User: The target is a transporter from Acidobacteriota, possibly just one domain of it: MTQLRCALLGAATLLCMAQMRAQTPTVETPEANPGRPTVSTPATLTPVGYLQFENGGLYAQTSPEFKTRFGINQVTKLAVTSRLQLLALSEPFVHATGAEVSGDRPGEVFAGLQAVALSGTGHTPTVSLSYIRRLYESPAPEIDIGTFRQSALFLVSNDLGGFHFDVNGVFSEQAEGTVRRGQFGQTLSVSHPLARFTISGELWHFTQPLTRGNAVGNLWAGSYPIRKNLVVDAGFDHGLTSTSTHWEEFAGFTYVLPHRLWGGREKH

The starting binder is a nanobody: EVKLVESGGGLVQPGGSLRLSCAASGSSFSFNFMGWYRQTPGKQRDLVADILSSGGTDYGDSVKGRFTISRDNTKNTVYLQMNSLKPEDTAVYYCYGKLSKGRKYWGQGTQVTVSS

Backbone model:
Amino acid sequence: MTQLRCALLGAATLLCMAQMRAQTPTVETPEANPGRPTVSTPATLTPVGYLQFENGGLYAQTSPEFKTRFGINQVTKLAVTSRLQLLALSEPFVHATGAEVSGDRPGEVFAGLQAVALSGTGHTPTVSLSYIRRLYESPAPEIDIGTFRQSALFLVSNDLGGFHFDVNGVFSEQAEGTVRRGQFGQTLSVSHPLARFTISGELWHFTQPLTRGNAVGNLWAGSYPIRKNLVVDAGFDHGLTSTSTHWEEFAGFTYVLPHRLWGGREKH
Amino acid sequence: EVKLVESGGGLVQPGGSLRLSCAASGSSFSFNFMGWYRQTPGKQRDLVADILSSGGTDYGDSVKGRFTISRDNTKNTVYLQMNSLKPEDTAVYYCYGKLSKGRKYWGQGTQVTVSS
Repeated sequence: MTQLRCALLGAATLLCMAQMRAQTPTVETPEANPGRPTVSTPATLTPVGYLQFENGGLYAQTSPEFKTRFGINQVTKLAVTSRLQLLALSEPFVHATGAEVSGDRPGEVFAGLQAVALSGTGHTPTVSLSYIRRLYESPAPEIDIGTFRQSALFLVSNDLGGFHFDVNGVFSEQAEGTVRRGQFGQTLSVSHPLARFTISGELWHFTQPLTRGNAVGNLWAGSYPIRKNLVVDAGFDHGLTSTSTHWEEFAGFTYVLPHRLWGGREKH
Repeated sequence: EVKLVESGGGLVQPGGSLRLSCAASGSSFSFNFMGWYRQTPGKQRDLVADILSSGGTDYGDSVKGRFTISRDNTKNTVYLQMNSLKPEDTAVYYCYGKLSKGRKYWGQGTQVTVSS
């Protein structure tokens, strides 16, 4: 069981090392701030000075672009201040069948940042802006919303009566060959505790400007905090339009490495 | 809105004990994380202890072995048993609660004074 969790795709070595380092005395264990598994990104940042790893496997079936697709995804986050966070995103492994480009290959690589415009308190939401740019293009088939060359996001998060809301507005430059088109997306996720789990539901919509369509779907997931700095999740996404992938199933984790990269002791 | 209310603070002699309680009111759900921070004048809040709804705990180095955190999920209440108290433990103790996604909610604090 423990070895299987450590061997889970994409980050097994880092997870095993982090498990060992999590036993090193610190003033306080950093708290995970999961962005997975929803499409919506939270407007709040991860703990300042700590690396957060978000890794998972996603199996998709029945899409206009492929028969099946399995990808390992990763997002690495580092908040450098209480208002600025760096991002690195990739799919280190993609396996596709029934696509123009089938077989095994790496997916795309992105880098970006997220800046907090308004820090939420009480009933006031947290508002952030994010910018993400593609660094490596892959011929692997894309899921539903396609790929993008660059993207700007408007992020809002708030809490109401035990419900947590994440709302994103997404504006992307999509490209295929020499064609470039603007994409608009909008997402809403809602989360609530259920016993020791957190249950999330999400509705997402993206235009598909390169194919003149729209994709809409819904996602349902559960997450469980194994430790303060380690949360696991699993769930599914169901396409609601013929232009969407019919089914996606996923599982993964969010882990904060319990060693601050710079400065002295963390303070609250 | 959900409110956290601390109780059990007070004045105690060195070597004595106190039990702090914190109840979440106005809530039909349990927090994923609950715990305690403390603050002395002119300093930032330090972790004392926290506990997951699943039972996992984390303690500050200066209180490990002397303080015990526990919770009752059905009452949405967290407790801090403080034994072998020292003058250095004098502070305002703040309760907090948090969902896996979302912000921390804070209580208004309760004073603990350890003095002969």

Where does it sit?

Expert: Numbering each chain sequentially, the site spans the target's loops near Glu28 and Gly122, and strands and turns around Asp159, Pro193 and Lys228. The structures and effects on binding are computed, so they are plausible estimates rather than measurements.

User: What about arginine in place of the binder's Ser53, in CDR2? The serine only grazes the target's Arg196.

Expert: The predicted effect is strongly negative. No reliable pose emerges, perhaps because a long, positive side chain fits poorly beside another arginine. The start remains the running best.

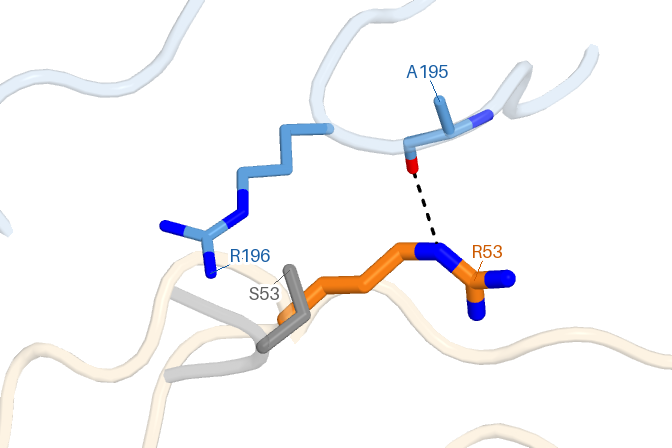
Arginine in place of Ser53 near Ala195 and Arg196, with the old side chain gray, the new one orange and target residues blue. Throughout, dashed lines are the polar contacts of just the one model drawn; only those that persist from model to model count as bonds in the text.

User: And glutamine in place of Leu52? This CDR2 leucine rests against the target's Arg227.

Expert: Predicted affinity falls. Glutamine hydrogen-bonds to the target backbone at Pro225 and Lys228, but that apparently fails to repay the lost nonpolar packing. Leucine stays.

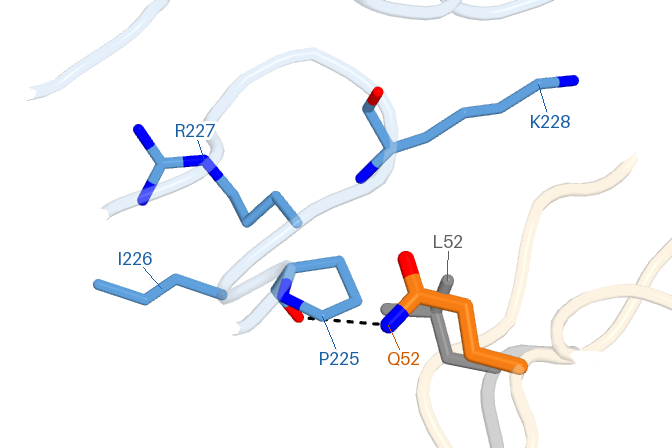
Glutamine in place of Leu52, with target residues Pro225 to Lys228.

User: In CDR3, Arg103 hydrogen-bonds to the target's Asn158 and the backbone of Gly122 and Thr124, and forms a salt bridge with Asp159. What does leucine do there?

Expert: It is predicted to weaken binding. Leucine keeps a backbone hydrogen bond to Asp159 and lies against the target's Gly120 and Thr121, but cannot make arginine's polar side-chain contacts, which probably explains the loss.

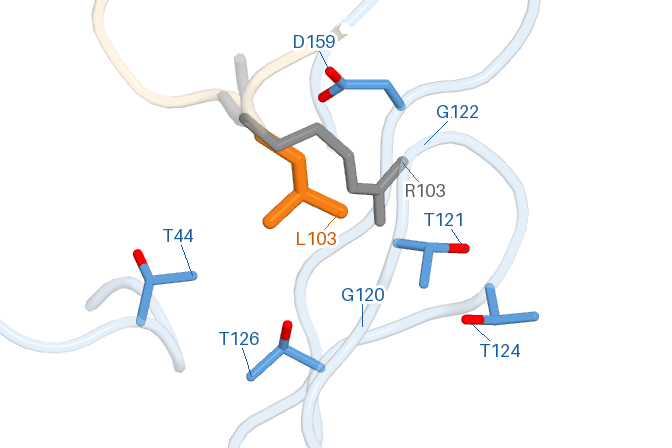
Leucine in place of Arg103, near the target's Gly120, Thr121, Gly122, Thr124 and Asp159.

User: How about tyrosine in place of Lys101, which leans on the target's His164 from CDR3?

Expert: That brings a large predicted loss, and the candidate has no dependable pose. A rigid, uncharged ring may be a poor substitute for a flexible, positive chain here.

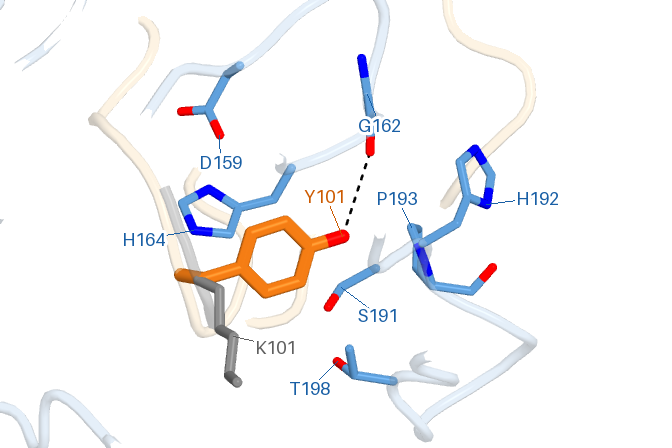
Tyrosine in place of Lys101, near the target's Asp159, His164 and Pro193.

User: Also in CDR3, Lys104 forms a salt bridge with the target's Glu31. What if it becomes serine?

Expert: The substitution is predicted to be damaging. Serine makes no lasting contact, and the binder's Asp58 also loses its salt bridge to Lys228, so the lysine may help seat the nanobody. The start is still the running best.

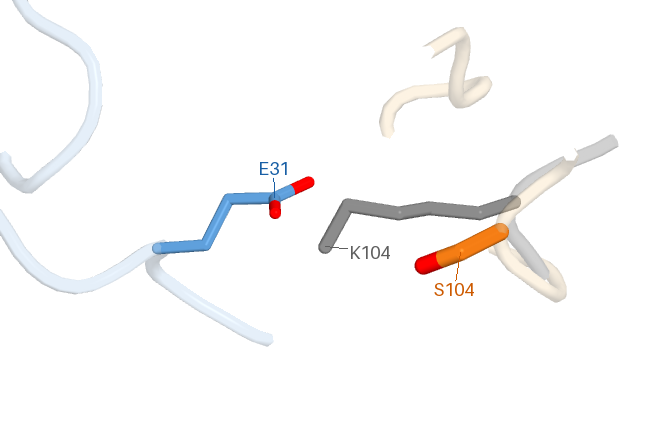
Serine in place of Lys104, with the target's Glu31.

User: What about tyrosine in place of Ser28, a CDR1 residue with no consistent target contact?

Expert: Predicted affinity rises, and this candidate becomes the running best. Tyrosine only brushes the target's His192, but the binder's Asn32 now meets Pro193, Phe33 moves from Lys228 to Glu31, and Ser54 hydrogen-bonds to Arg196. Some contacts lapse, including Arg103's salt bridge. The benefit may come from a resettled interface more than from the ring itself.

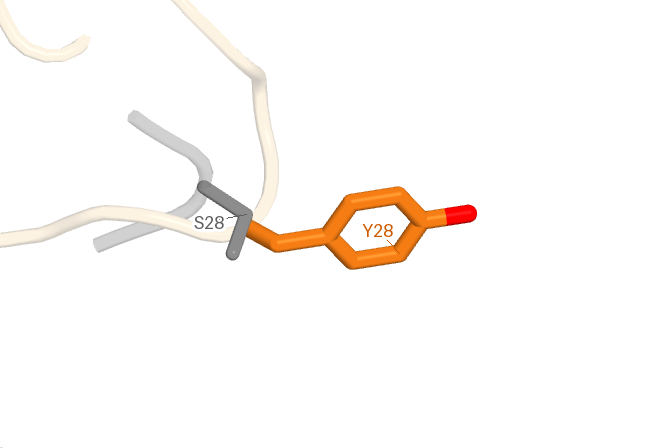
Tyrosine in place of Ser28, with no target residue near enough to draw.

User: Asp58 in CDR2 hydrogen-bonds to the target's Thr29 and pairs its charge with Lys228. How does isoleucine fare?

Expert: The predicted effect is sharply negative. Isoleucine touches both residues but offers neither hydrogen bonds nor a negative charge, which this spot seems to need.

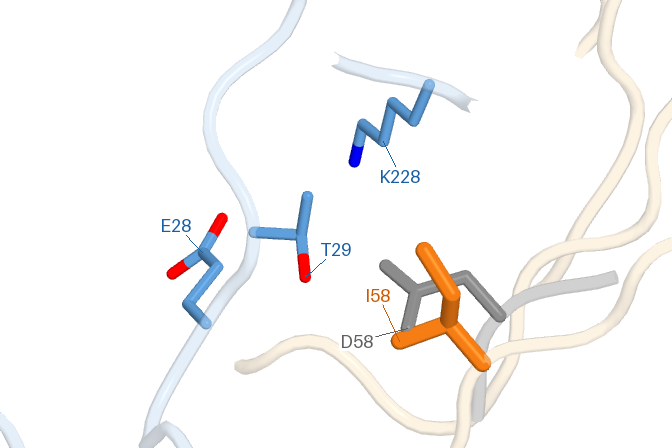
Isoleucine in place of Asp58, near the target's Glu28, Thr29 and Lys228.

User: Leu52 now nestles against the target's Pro225, Arg227 and Lys228. What about phenylalanine in its place?

Expert: Predicted affinity falls steeply. The ring reaches Arg227 and Lys228 but not Pro225, and the binder's Asn32 loses Pro193. Taken with glutamine, this suggests that leucine's shape matters as well as its nonpolar character.

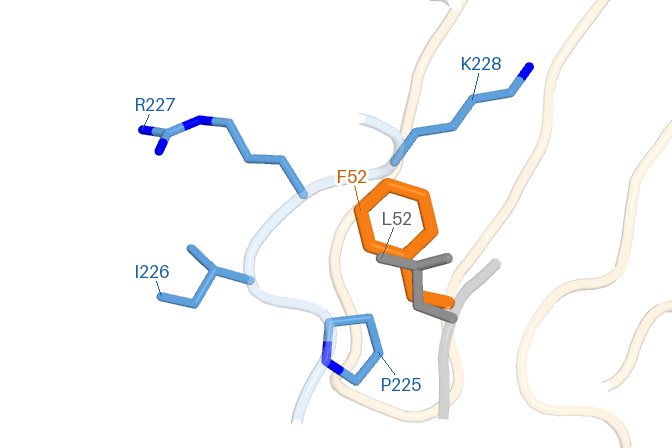
Phenylalanine in place of Leu52, with target residues Pro225 to Lys228.

User: In the running best, Ser53 touches the target's Arg196 and hydrogen-bonds to its backbone. What does arginine in place of Ser53 do in this setting?

Expert: It is again predicted to be very damaging. Arginine contacts the target's Pro193 and the Ala195 backbone instead of Arg196. A small hydroxyl side chain probably suits this turn better.

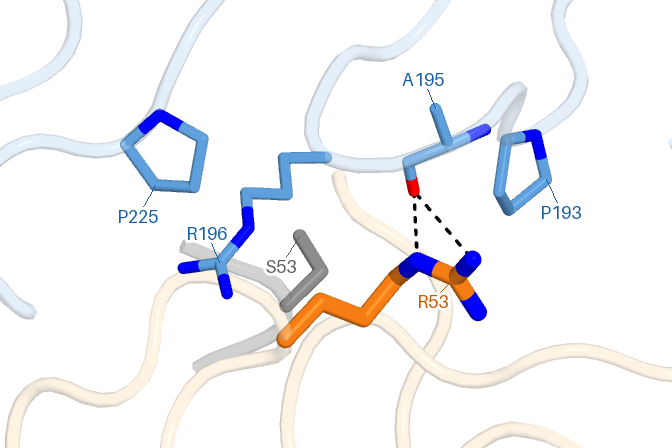
Arginine in place of Ser53, near the target's Pro193, Ala195 and Arg196.

User: And arginine in place of Lys101, which now lies against the target's Pro34 and His164?

Expert: This is a predicted gain, giving a new running best that also keeps Tyr28. Arginine forms a salt bridge with the target's Asp166, hydrogen-bonds to Thr38 and the backbone of Pro34 and Gly35, and rests on Pro42 and His164. Its broad guanidinium group likely links partners that lysine cannot reach together.

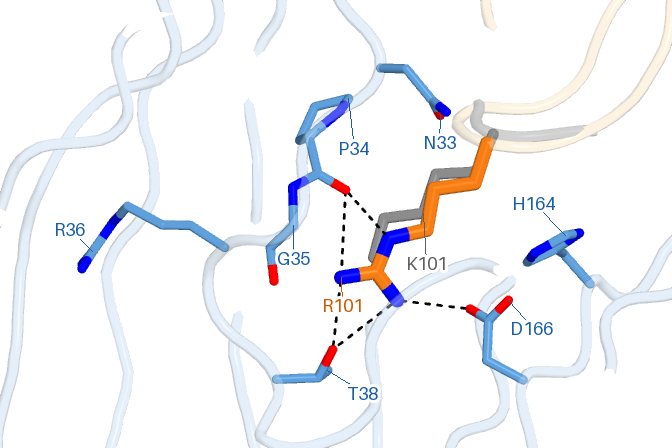
Arginine in place of Lys101, near the target's Pro34, Gly35, Thr38, His164 and Asp166.

User: Asn32 in CDR1 sits against the target's Pro193 and hydrogen-bonds to Thr198. What about tyrosine there?

Expert: It is predicted to weaken binding greatly. The complex has no trustworthy pose, possibly because the ring is too large for the space.

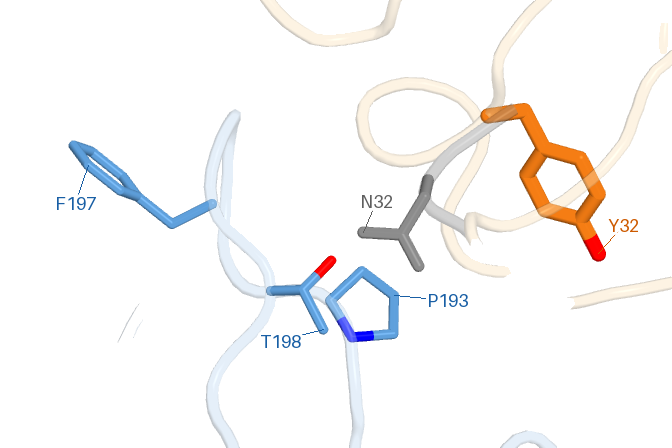
Tyrosine in place of Asn32, near the target's Pro193, Phe197 and Thr198.

User: And serine in place of that same Asn32?

Expert: Serine is predicted to be tolerated, with about the same affinity. It gives up Pro193 but keeps the hydrogen bond to Thr198, so a small polar side chain seems sufficient. The running best retains asparagine.

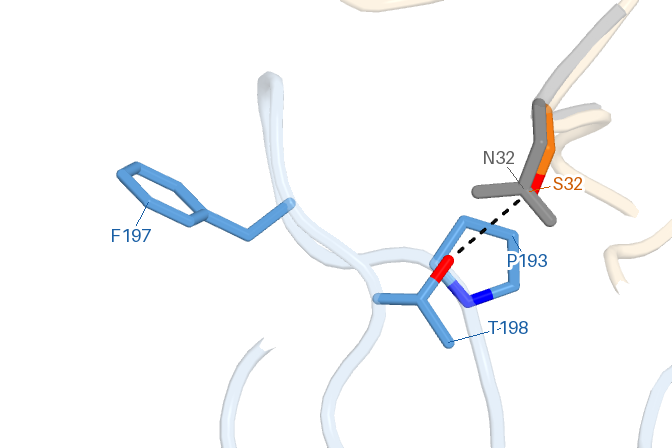
Serine in place of Asn32, near the target's Pro193, Phe197 and Thr198.

User: What about threonine in place of Arg101, which links the target's loop around Pro34 to His164 and Asp166?

Expert: The predicted loss is large, and no convincing pose is found. Threonine is short and uncharged, so, together with tyrosine, it points to a need for reach and positive charge. Arginine stays.

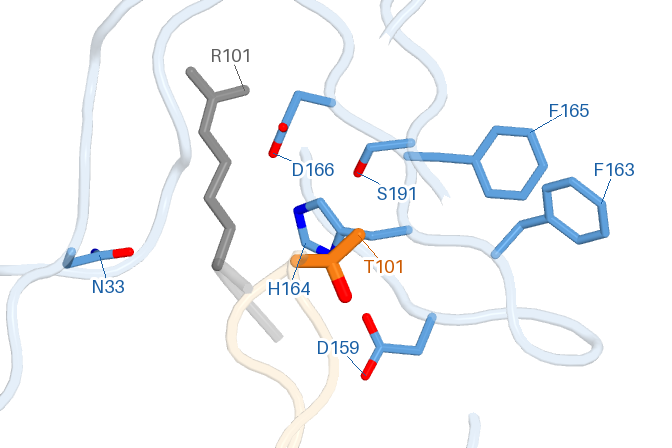
Threonine in place of Arg101, overlaid on the running best's pose near the target's Asn33, His164 and Asp166.

User: Phe29 in CDR1 rests on the target's Gly162. How does arginine in its place fare?

Expert: It is predicted to be advantageous and joins Tyr28 and Arg101 in the running best. Arginine itself makes no persistent contact, so its own interactions don't explain the result. The binder's Ser27, Tyr28 and Leu99 newly touch Gly161, Asp159 and His164, respectively, which may reflect a shift in the loops.

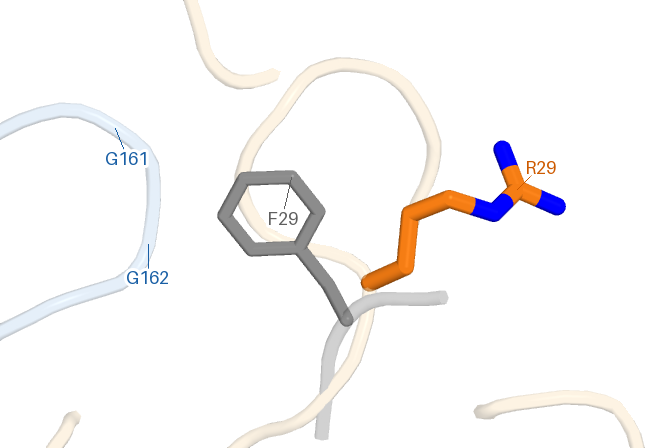
Arginine in place of Phe29, with the target's Gly161 and Gly162.

User: What about phenylalanine in place of Asp58, which still hydrogen-bonds to the target's Thr29 and forms a salt bridge with Lys228?

Expert: Predicted affinity falls a long way. The ring lies against the target's Arg227 and Lys228, but the polar bonds are gone. As with isoleucine, packing seems unable to replace the carboxylate.

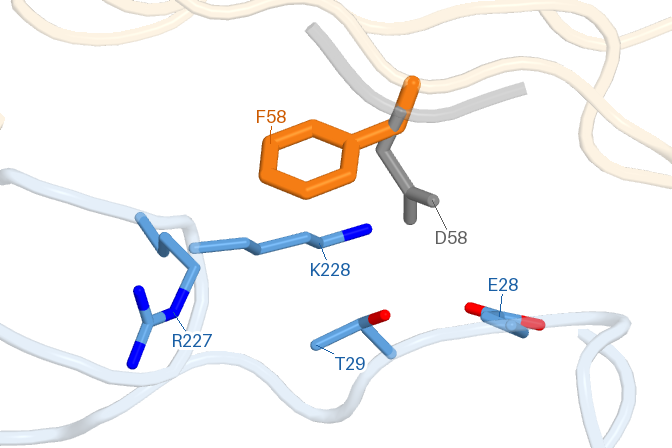
Phenylalanine in place of Asp58, near the target's Thr29, Arg227 and Lys228.

User: Which design comes out best overall?

Expert: The one combining Tyr28, Arg29 and Arg101, which has a confidently modelled interface and a large predicted gain over the start: EVKLVESGGGLVQPGGSLRLSCAASGSYRSFNFMGWYRQTPGKQRDLVADILSSGGTDYGDSVKGRFTISRDNTKNTVYLQMNSLKPEDTAVYYCYGKLSRGRKYWGQGTQVTVSS

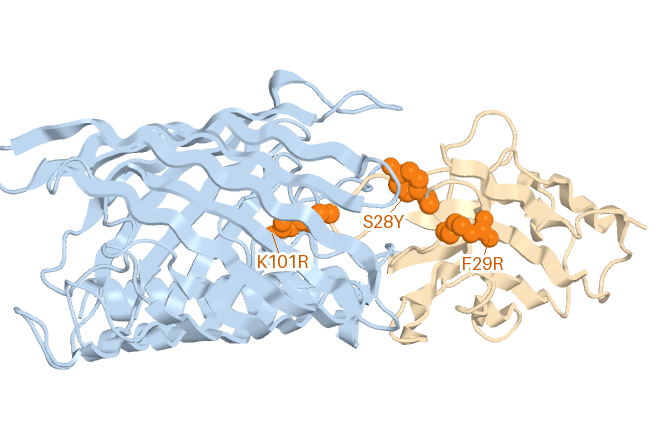
The whole final complex, with the target pale blue, the binder pale orange and side chains that differ from the start as orange spheres.

User: So what does this target want from a binder?

Expert: The predictions favor long, positive side chains in CDR3: Arg101 toward the target's Asp166 and Pro34 loop, Arg103 toward Asn158 and the Gly122 loop, and lysine at 104, although its salt bridge is absent from the final model. In CDR2 they favor Asp58 for the target's Thr29 and Lys228, Leu52 against Pro225 and Arg227, and a small serine at 53 beside Arg196. In CDR1, position 32 suits a small polar residue that can bond to Thr198, while Tyr28 and Arg29 appear to help largely indirectly.

They disfavor removing the charges at binder positions 58, 101, 103 and 104, putting bulky side chains at 32, 52 or 53, and trading Leu52 for a polar residue such as glutamine.